Mutating a minibinder against a bacterial tetratricopeptide repeat protein

The target is a bacterial tetratricopeptide repeat protein. Its site spans several helices and loops, mixing aromatic and other nonpolar side chains with charged ones.

Target sequence: MPASWDQNKFDRWQELRKRLKECKRAKEYAQVIEVARTIIDLDKEAPFICIMTPLFYKEIGAAYEKLGDLSEAIRNYQISLNGFKKHRESNETNKPDDWLKDIHSLSKKIERL

Starting minibinder, 78 residues: SKKYERLSELLDEALDKLDKKYPDDEEVRAIAKGIIKFLKKTESPLEVIESVVASTEDPAEKAAMKEILEVVRKVFGN

Here is the predicted structure of the unmutated complex.
């Protein structure tokens, strides 16, 4: 069956990503978490770009780290790491080394916390 | 269909090129992979990628989406 496209949700997704970058630049880490969670929830409703979901969990982890909540930082980094590993397990790769940089970086980050 | 087989081949080539062009930009790689997977399955690949380019503000992401647009145009554009 052809996949359906929802332009309104894609435009909202892009607006939220822009908002996320603005919040990061402004160092408003609580807002980073809320915006990233909103993006993840949107992906659940219209899973056309869900391949990026582990990146948004990484953003949440980084924001919690900046806020000093290391247990939440580790939890969200682990969700991100597992998401990238799942991409590799489910043949969401074009190359043998897809996502390995992200996996390696997250693993080292989690060890250091 | 033959158009979608050709589209798939050209899109995979474009993704390889984009991976080499943006080796350290995880967001460009991820959005390109996701969009390409969707374009292979949608009824209207040209309309979708045109809308994606229009909605993409990041310069590197927009440039990558324009490269994908050119591939789709080769197959579905007259």
């Amino acid at each position: 069956m052809p996949a359906s496209w929802d332009q309104n949700k894609f435009d909202r997704w892009q607006e939220l990503r822009k908002r996320l970058k603005e919040c990061k630049r402004a160092k408003e880490y609580a807002q980073v978490i809320e915006v990233a969670r909103t993006i993840i929830d949107l992906d659940k409703e219209a899973p056309f770009i869900c391949i990026m979901t582990p990146l948004f969990y990484k953003e949440i982890g980084a924001a919690y780290e900046k806020l000093g909540d290391l247990s939440e930082a580790i939890r969200n980094y682990q969700i991100s790491l597992n998401g990238f590993k799942k991409h590799r397990e489910s043949n969401e790769t074009n190359k043998p080394d897809d996502w390995l940089k992200d996996i390696h970086s997250l693993s080292k980050k989690i060890e250091r916390l | 269909s033959k158009k979608y087989e050709r589209l798939s081949e050209l899109l995979d080539e474009a993704l390889d090129k984009l991976d080499k062009k943006y080796p350290d930009d995880e967001e460009v790689r991820a959005i390109a992979k996701g969009i390409i997977k969707f374009l292979k399955k949608t009824e209207s690949p040209l309309e979708v990628i045109e809308s994606v380019v229009a909605s993409t503000e990041d310069p590197a992401e927009k440039a990558a989406m324009k490269e994908i647009l050119e591939v789709v145009r080769k197959v579905f554009g007259n």

All structures and binding outcomes here are computed predictions, with nothing measured.

The binder starts out meeting the target mainly through its second and third helices. Each trial mutates the incumbent, the best binder so far, and is compared with it. Mutations carry forward only when they produce a new incumbent.

Trial 1. Q: True or false: serine in place of Asp19 and arginine in place of Glu61 weaken predicted binding. A: True, it becomes far weaker. On helix 4, Glu61 forms salt bridges with the target's Arg17 and Lys21, and arginine puts a positive charge beside both. On helix 1, Ser19 loses a bridge to target Lys95. Charge repulsion is a likely cause, though the two mutations are not separated.

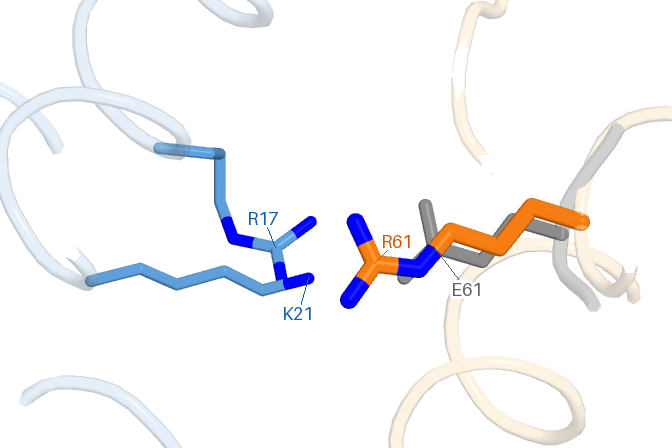
Arginine (orange) in place of Glu61 (gray), with the target's Arg17 and Lys21 in blue. Throughout, dashed lines are the polar contacts of just the one model drawn; the text follows the consensus of the predictions, so the two can differ.

Trial 2. Q: Judge the variant with isoleucine in place of Leu15 and aspartate in place of Glu57: does predicted binding drop? A: No, it holds steady, and the incumbent stays. On helix 1, isoleucine rests against target Asn94 just as leucine does. The shorter aspartate at loop position 57 loses the salt bridge to target Lys18, suggesting that this bridge contributes little.

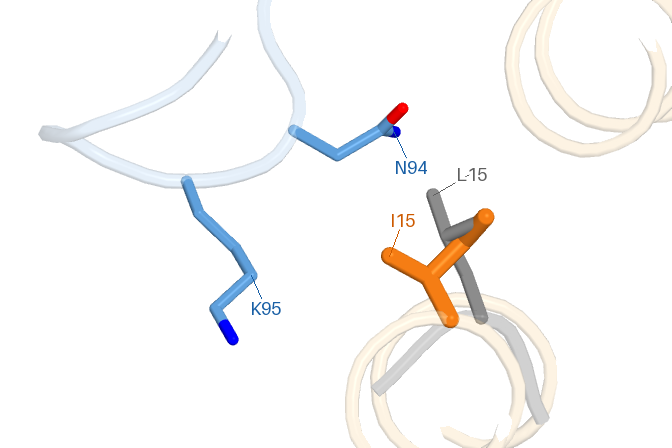
Isoleucine in place of Leu15, with target Asn94 and Lys95.

Trial 3. Q: What would you expect serine in place of Asp16 and histidine in place of Glu27 to do to binding? A: Probably nothing, as the prediction hardly moves. Position 16 on helix 1 only grazes target Lys95 either way. On helix 2, His27 gives up bridges to target Arg17 and Lys21 and contact with target Met52. It also turns a like-charge encounter with target Glu59 into a hydrogen bond, which may compensate.

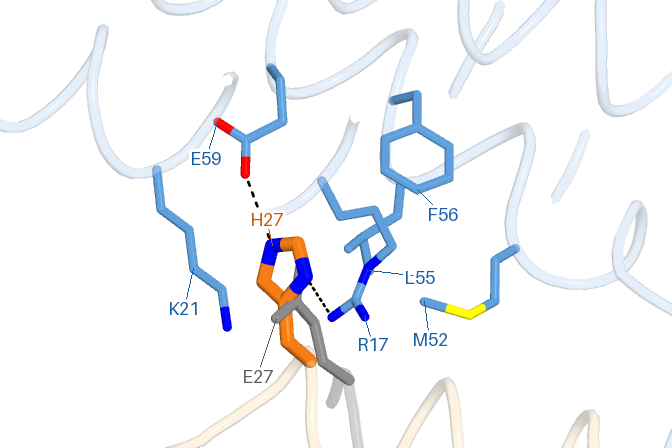
Histidine in place of Glu27, with target Arg17, Lys21, Met52 and Glu59.

Trial 4. Q: True or false: serine in place of Glu26 and leucine in place of Ile31 weaken modelled binding. A: False, it becomes stronger, and both helix 2 mutations enter the incumbent. Ser26 keeps contact with target Leu55 and loses a bridge to target Lys58, but hydrogen-bonds to target Asp102, which glutamate probably repels. Leu31 stays against target Trp13 while exchanging target Met52 for Phe10. Charge relief, a better fit against the aromatic rings, or both could explain the gain.

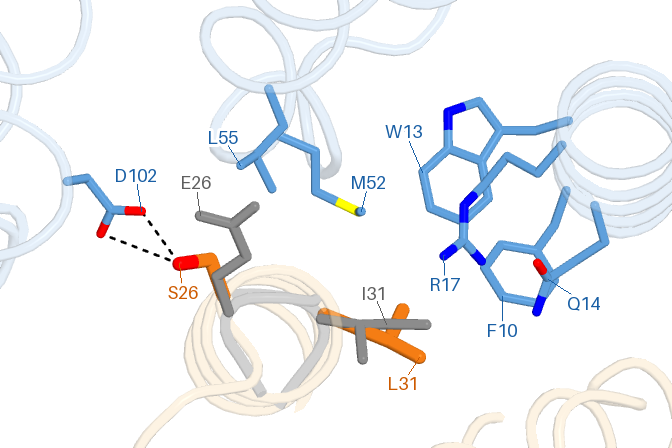
Leucine in place of Ile31 and serine in place of Glu26, with target Phe10, Trp13, Met52, Leu55 and Asp102.

Trial 5. Q: Judge isoleucine in place of Lys37 with threonine in place of Ser55: does computed binding drop? A: Yes, it drops. On helix 3, Ser55 hydrogen-bonds to target Gln7 and Asp11 and lies against target Phe10. Threonine barely reaches them, perhaps because its extra methyl group fits poorly. On helix 2, Ile37 still touches target Glu92 but cannot form lysine's salt bridge. Either change could be responsible.

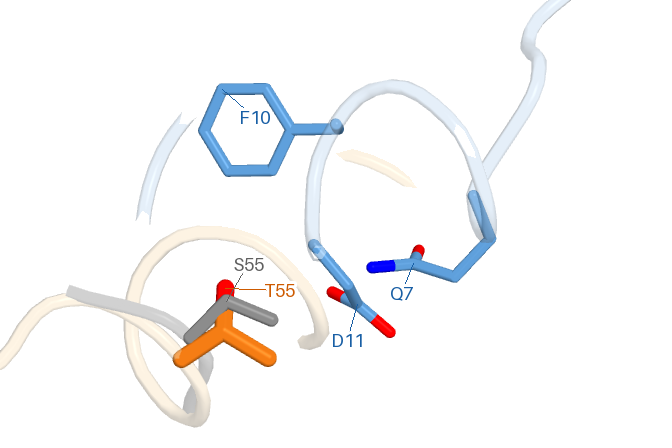
Threonine in place of Ser55, with target Gln7, Phe10 and Asp11.

Trial 6. Q: What should isoleucine in place of Leu15 and asparagine in place of Lys41 do to binding, if anything? A: Probably nothing, since predicted binding is about the same. Ile15 again preserves contact with target Asn94. On helix 2, Lys41 only brushes target Pro2 and Ala3, while Asn41 makes a backbone-to-backbone hydrogen bond with that alanine. This and other new contacts bring no evident benefit.

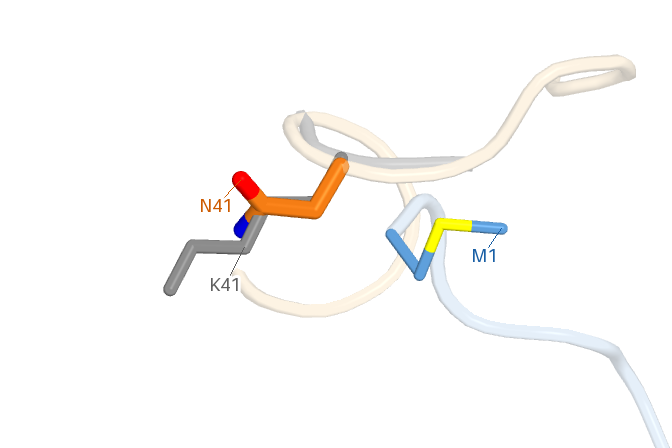
Asparagine in place of Lys41, with target Met1.

Trial 7. Q: True or false: tyrosine in place of Ser26 and glutamine in place of Glu27 weaken predicted binding. A: True, by a wide margin. Tyr26 leans on target Lys101 and Asp102 without serine's hydrogen bond. Gln27 replaces the bridges to target Arg17 and Lys21 with a hydrogen bond to the arginine. Since His27 loses those bridges without apparent harm, the bulky tyrosine is a plausible culprit, although glutamine also lacks histidine's bond to target Glu59.

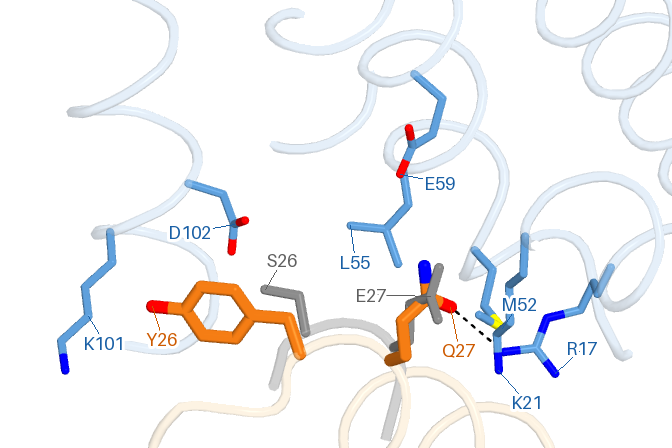
Glutamine in place of Glu27 and tyrosine in place of Ser26, with target Arg17, Lys21, Lys101 and Asp102.

Trial 8. Q: Judge aspartate in place of both Glu43 and Thr56: does modelled binding drop? A: Yes, it falls. Both positions lie in loops. Asp43 slips away from target Pro2, while Asp56 keeps threonine's hydrogen bond to target Gln14. Elsewhere, the binder's Leu31 and Ile35 lose contact with target Phe10 and Trp5, respectively, so the cost may come from a shift in packing.

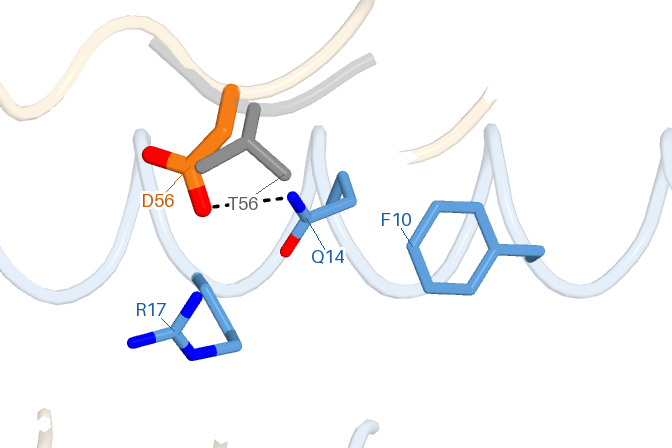
Aspartate in place of Thr56, with target Phe10, Gln14 and Arg17.

Trial 9. Q: How would you expect valine in place of Leu31 and alanine in place of Glu61 to affect binding? A: They are predicted to weaken it greatly. The smaller Val31 keeps target Trp13 but trades target Phe10 for Met52. Ala61 cannot bridge to target Arg17, and the binder's Asp58 also loses its bridge to target Lys21. Removing the acid may be costly even without reversing its charge, though valine could share the blame.

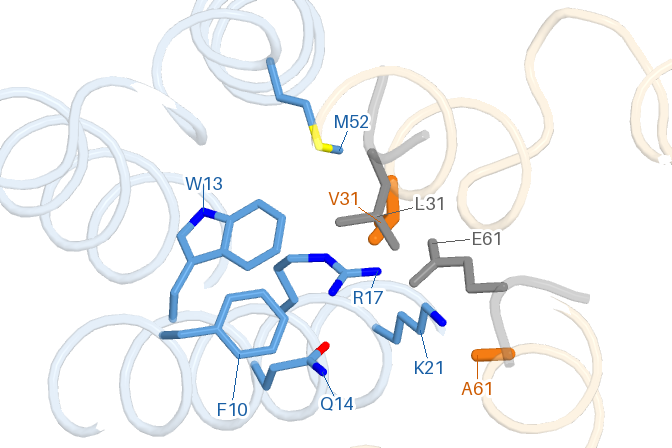
Valine in place of Leu31 and alanine in place of Glu61, with target Phe10, Trp13, Arg17, Lys21 and Met52.

Trial 10. Q: True or false: tryptophan in place of both Ile35 and Val48 weakens computed binding. A: True, it becomes much weaker. The original side chains, on helices 2 and 3, both nestle against target Trp5. Trp35 meets target Phe10 and Phe48 instead, while Trp48 spreads over target Trp5, Asp6, Gln7 and Phe10. The binder's Leu31 loses target Phe10 and its Glu27 loses the bridge to target Arg17, suggesting that the large rings disturb the surrounding fit.

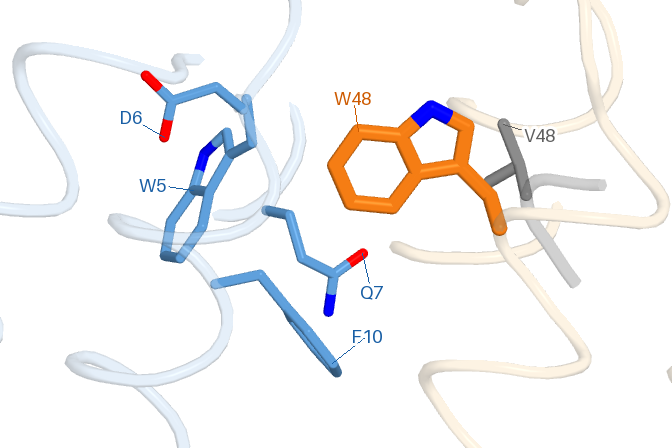
Tryptophan in place of Val48, with target Trp5, Asp6, Gln7 and Phe10.

Trial 11. Q: Judge asparagine in place of Asp19 with proline in place of Glu43: does predicted binding drop? A: No, it stays level, leaving the incumbent unchanged. Neutral Asn19 sheds both an attraction to target Lys95 and a likely repulsion from target Asp98, which may cancel out. Pro43 preserves the loop's contact with target Pro2.

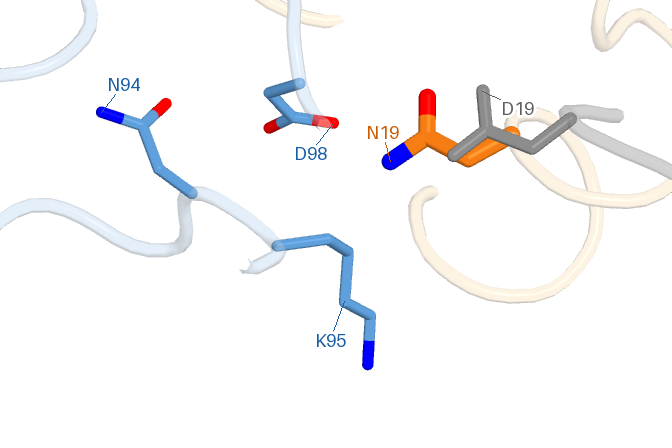
Asparagine in place of Asp19, with target Asn94, Lys95 and Asp98.

Trial 12. Q: What would you expect from isoleucine in place of Phe38 and lysine in place of Glu61? A: Far weaker binding, according to the prediction. On helix 2, Phe38 covers target Ala3, Ser4, Trp5 and Phe48, whereas isoleucine reaches only the aromatic residues. Lys61 replaces the bridge to target Arg17 with a positive charge near target Arg17 and Lys21. Lost coverage and repulsion may both contribute.

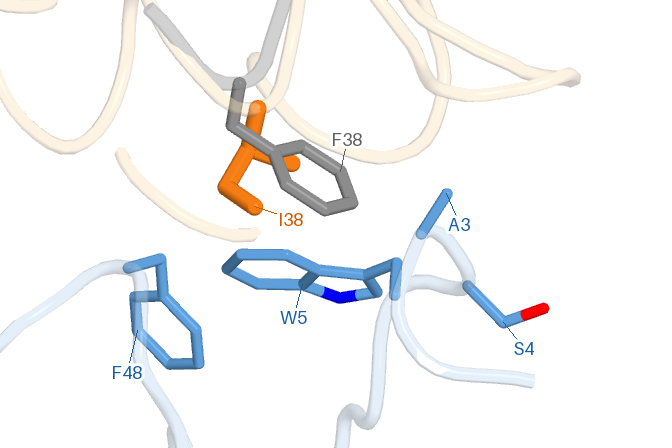
Isoleucine in place of Phe38, with target Ala3, Ser4, Trp5 and Phe48.

Trial 13. Q: True or false: glutamine in place of Gly34 and proline in place of Glu57 weaken predicted binding. A: False, it strengthens, and this variant becomes the incumbent. On helix 2, Gly34 has no side chain and scarcely meets the target. Glutamine lies against target Phe48, Ile49 and Ile51 and hydrogen-bonds to the backbone of target Pro47, Phe48 and Ile51. Pro57 gives up the bridge to target Lys18. Filling the gap at 34 seems the likelier benefit, although proline may help by stiffening its loop.

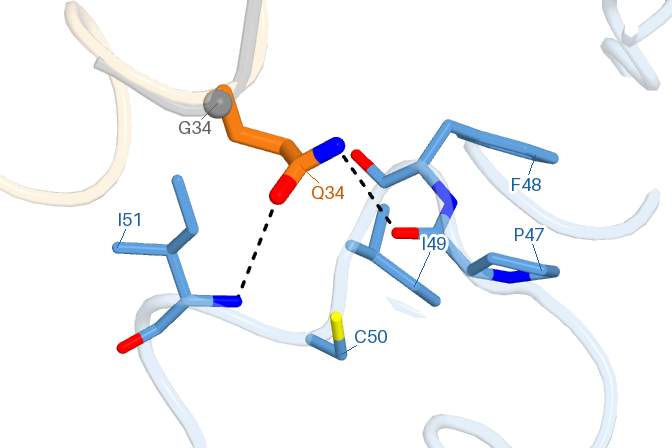
Glutamine in place of Gly34, with target Pro47, Phe48, Ile49, Cys50 and Ile51.

Trial 14. Q: Judge leucine in place of Asp19 with arginine in place of Pro23: does computed binding drop? A: Yes, it declines. Leu19 removes a negative charge near target Asp98 and rests on target Lys95. Loop position 23 only skims target Lys101 either way. These contacts do not explain the decline, but the binder's Arg29 also loses its hold on target Trp99 and Asp102, which may matter more.

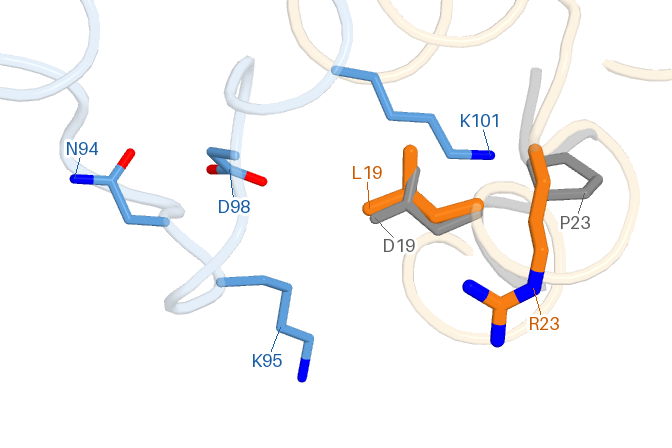
Leucine in place of Asp19 and arginine in place of Pro23, with target Lys95, Asp98 and Lys101.

Trial 15. Q: What should aspartate in place of Glu27 and lysine in place of Arg29 do to binding? A: They are expected to weaken it. The shorter Asp27 still bridges to target Arg17 but loses target Lys21 and Met52. Also on helix 2, Lys29 gives up arginine's packing on target Trp99 and bridge to target Asp102, and sits near the like-charged target Lys101. Both mutations preserve charge, so reach and shape probably matter here.

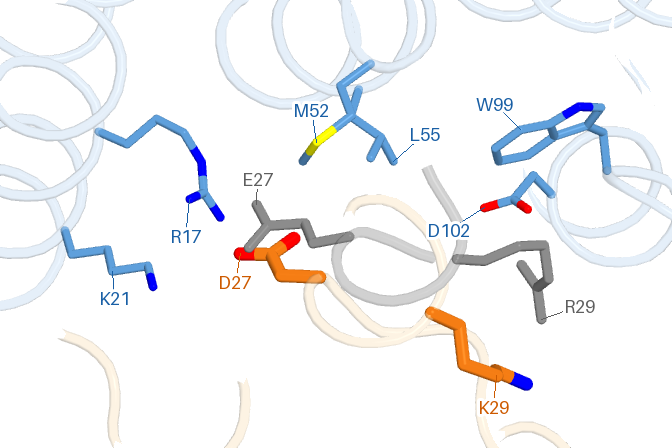
Aspartate in place of Glu27 and lysine in place of Arg29, with target Arg17, Lys21, Met52, Trp99 and Asp102.

Trial 16. Q: True or false: methionine in place of Lys33 and isoleucine in place of Lys37 weaken modelled binding. A: False, it grows stronger, and both helix 2 mutations join the incumbent. Met33 gives up a hydrogen bond to target Asn94 and a bridge to target Asp98, keeps target Trp99, and adds target Ile51 and Thr93. Ile37 settles against target Ile51 and Glu92. Covering nonpolar surface plausibly outweighs the lost polar bonds. Unlike in trial 5, the outgoing Lys37 has no salt bridge to lose, and the binder keeps Ser55.

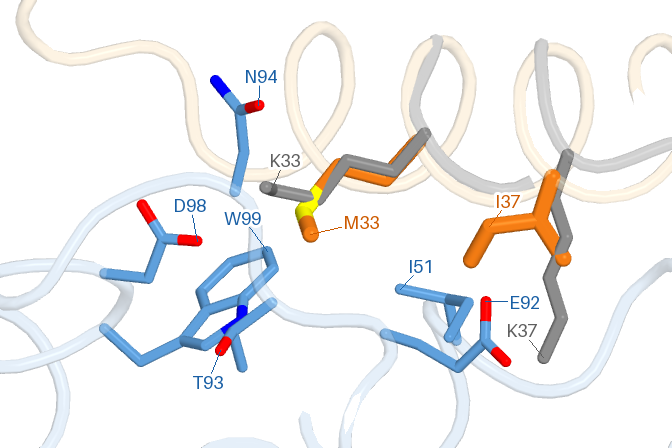
Methionine in place of Lys33 and isoleucine in place of Lys37, with target Ile51, Glu92, Thr93 and Trp99.

Trial 17. Q: Judge glutamine in place of Asp16 with lysine in place of Arg29: does predicted binding drop? A: No, it barely shifts, and the incumbent stands. Gln16 loses a bridge to target Lys95. Lys29 gives up a bridge to target Asp98 and contact with target Trp99, moving beside the positive target Lys95. The contacts do not explain why these losses are tolerated.

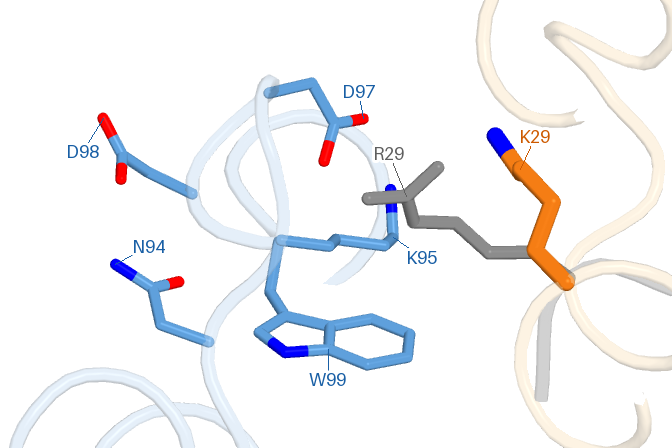
Lysine in place of Arg29, with target Lys95, Asp98 and Trp99.

The best design comes from trial 16 and carries Ser26, Leu31, Met33, Gln34, Ile37 and Pro57. It is predicted to bind far better than the starting design, with a confidently modelled interface.

Final sequence: SKKYERLSELLDEALDKLDKKYPDDSEVRALAMQIIIFLKKTESPLEVIESVVASTPDPAEKAAMKEILEVVRKVFGN

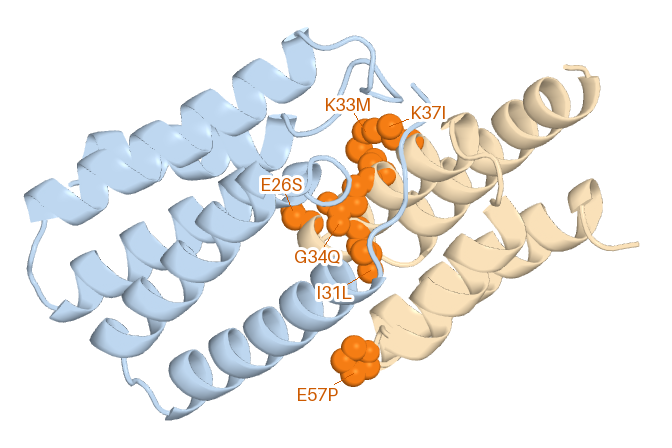
The final complex, with the target pale blue, the binder pale orange and side chains that differ from the start as orange spheres.

The predictions favor a binder whose second helix fits closely against the target's nonpolar surface. That means leucine at 31 against target Phe10 and Trp13, nonpolar side chains at 33 and 37 around target Ile51, and glutamine at 34 to reach the target's backbone. Modestly sized Ile35 and Val48, together with aromatic Phe38, cover target Trp5. Because the mutations come in pairs, each individual preference remains an inference.

Around this core, the predictions favor an acid at binder position 61 facing target Arg17 and Lys21, since every variant lacking it fares far worse. Small hydrogen-bonding serines suit position 26, beside target Asp102, and position 55, beside target Gln7 and Asp11. Salt bridges from binder positions 16, 19 and 57 appear dispensable, while results at 27 and 29 are mixed. The changes to avoid are a positive charge at 61, added bulk at 26 or 55, paired tryptophans at 35 and 48, and probably smaller side chains at 31 or 38.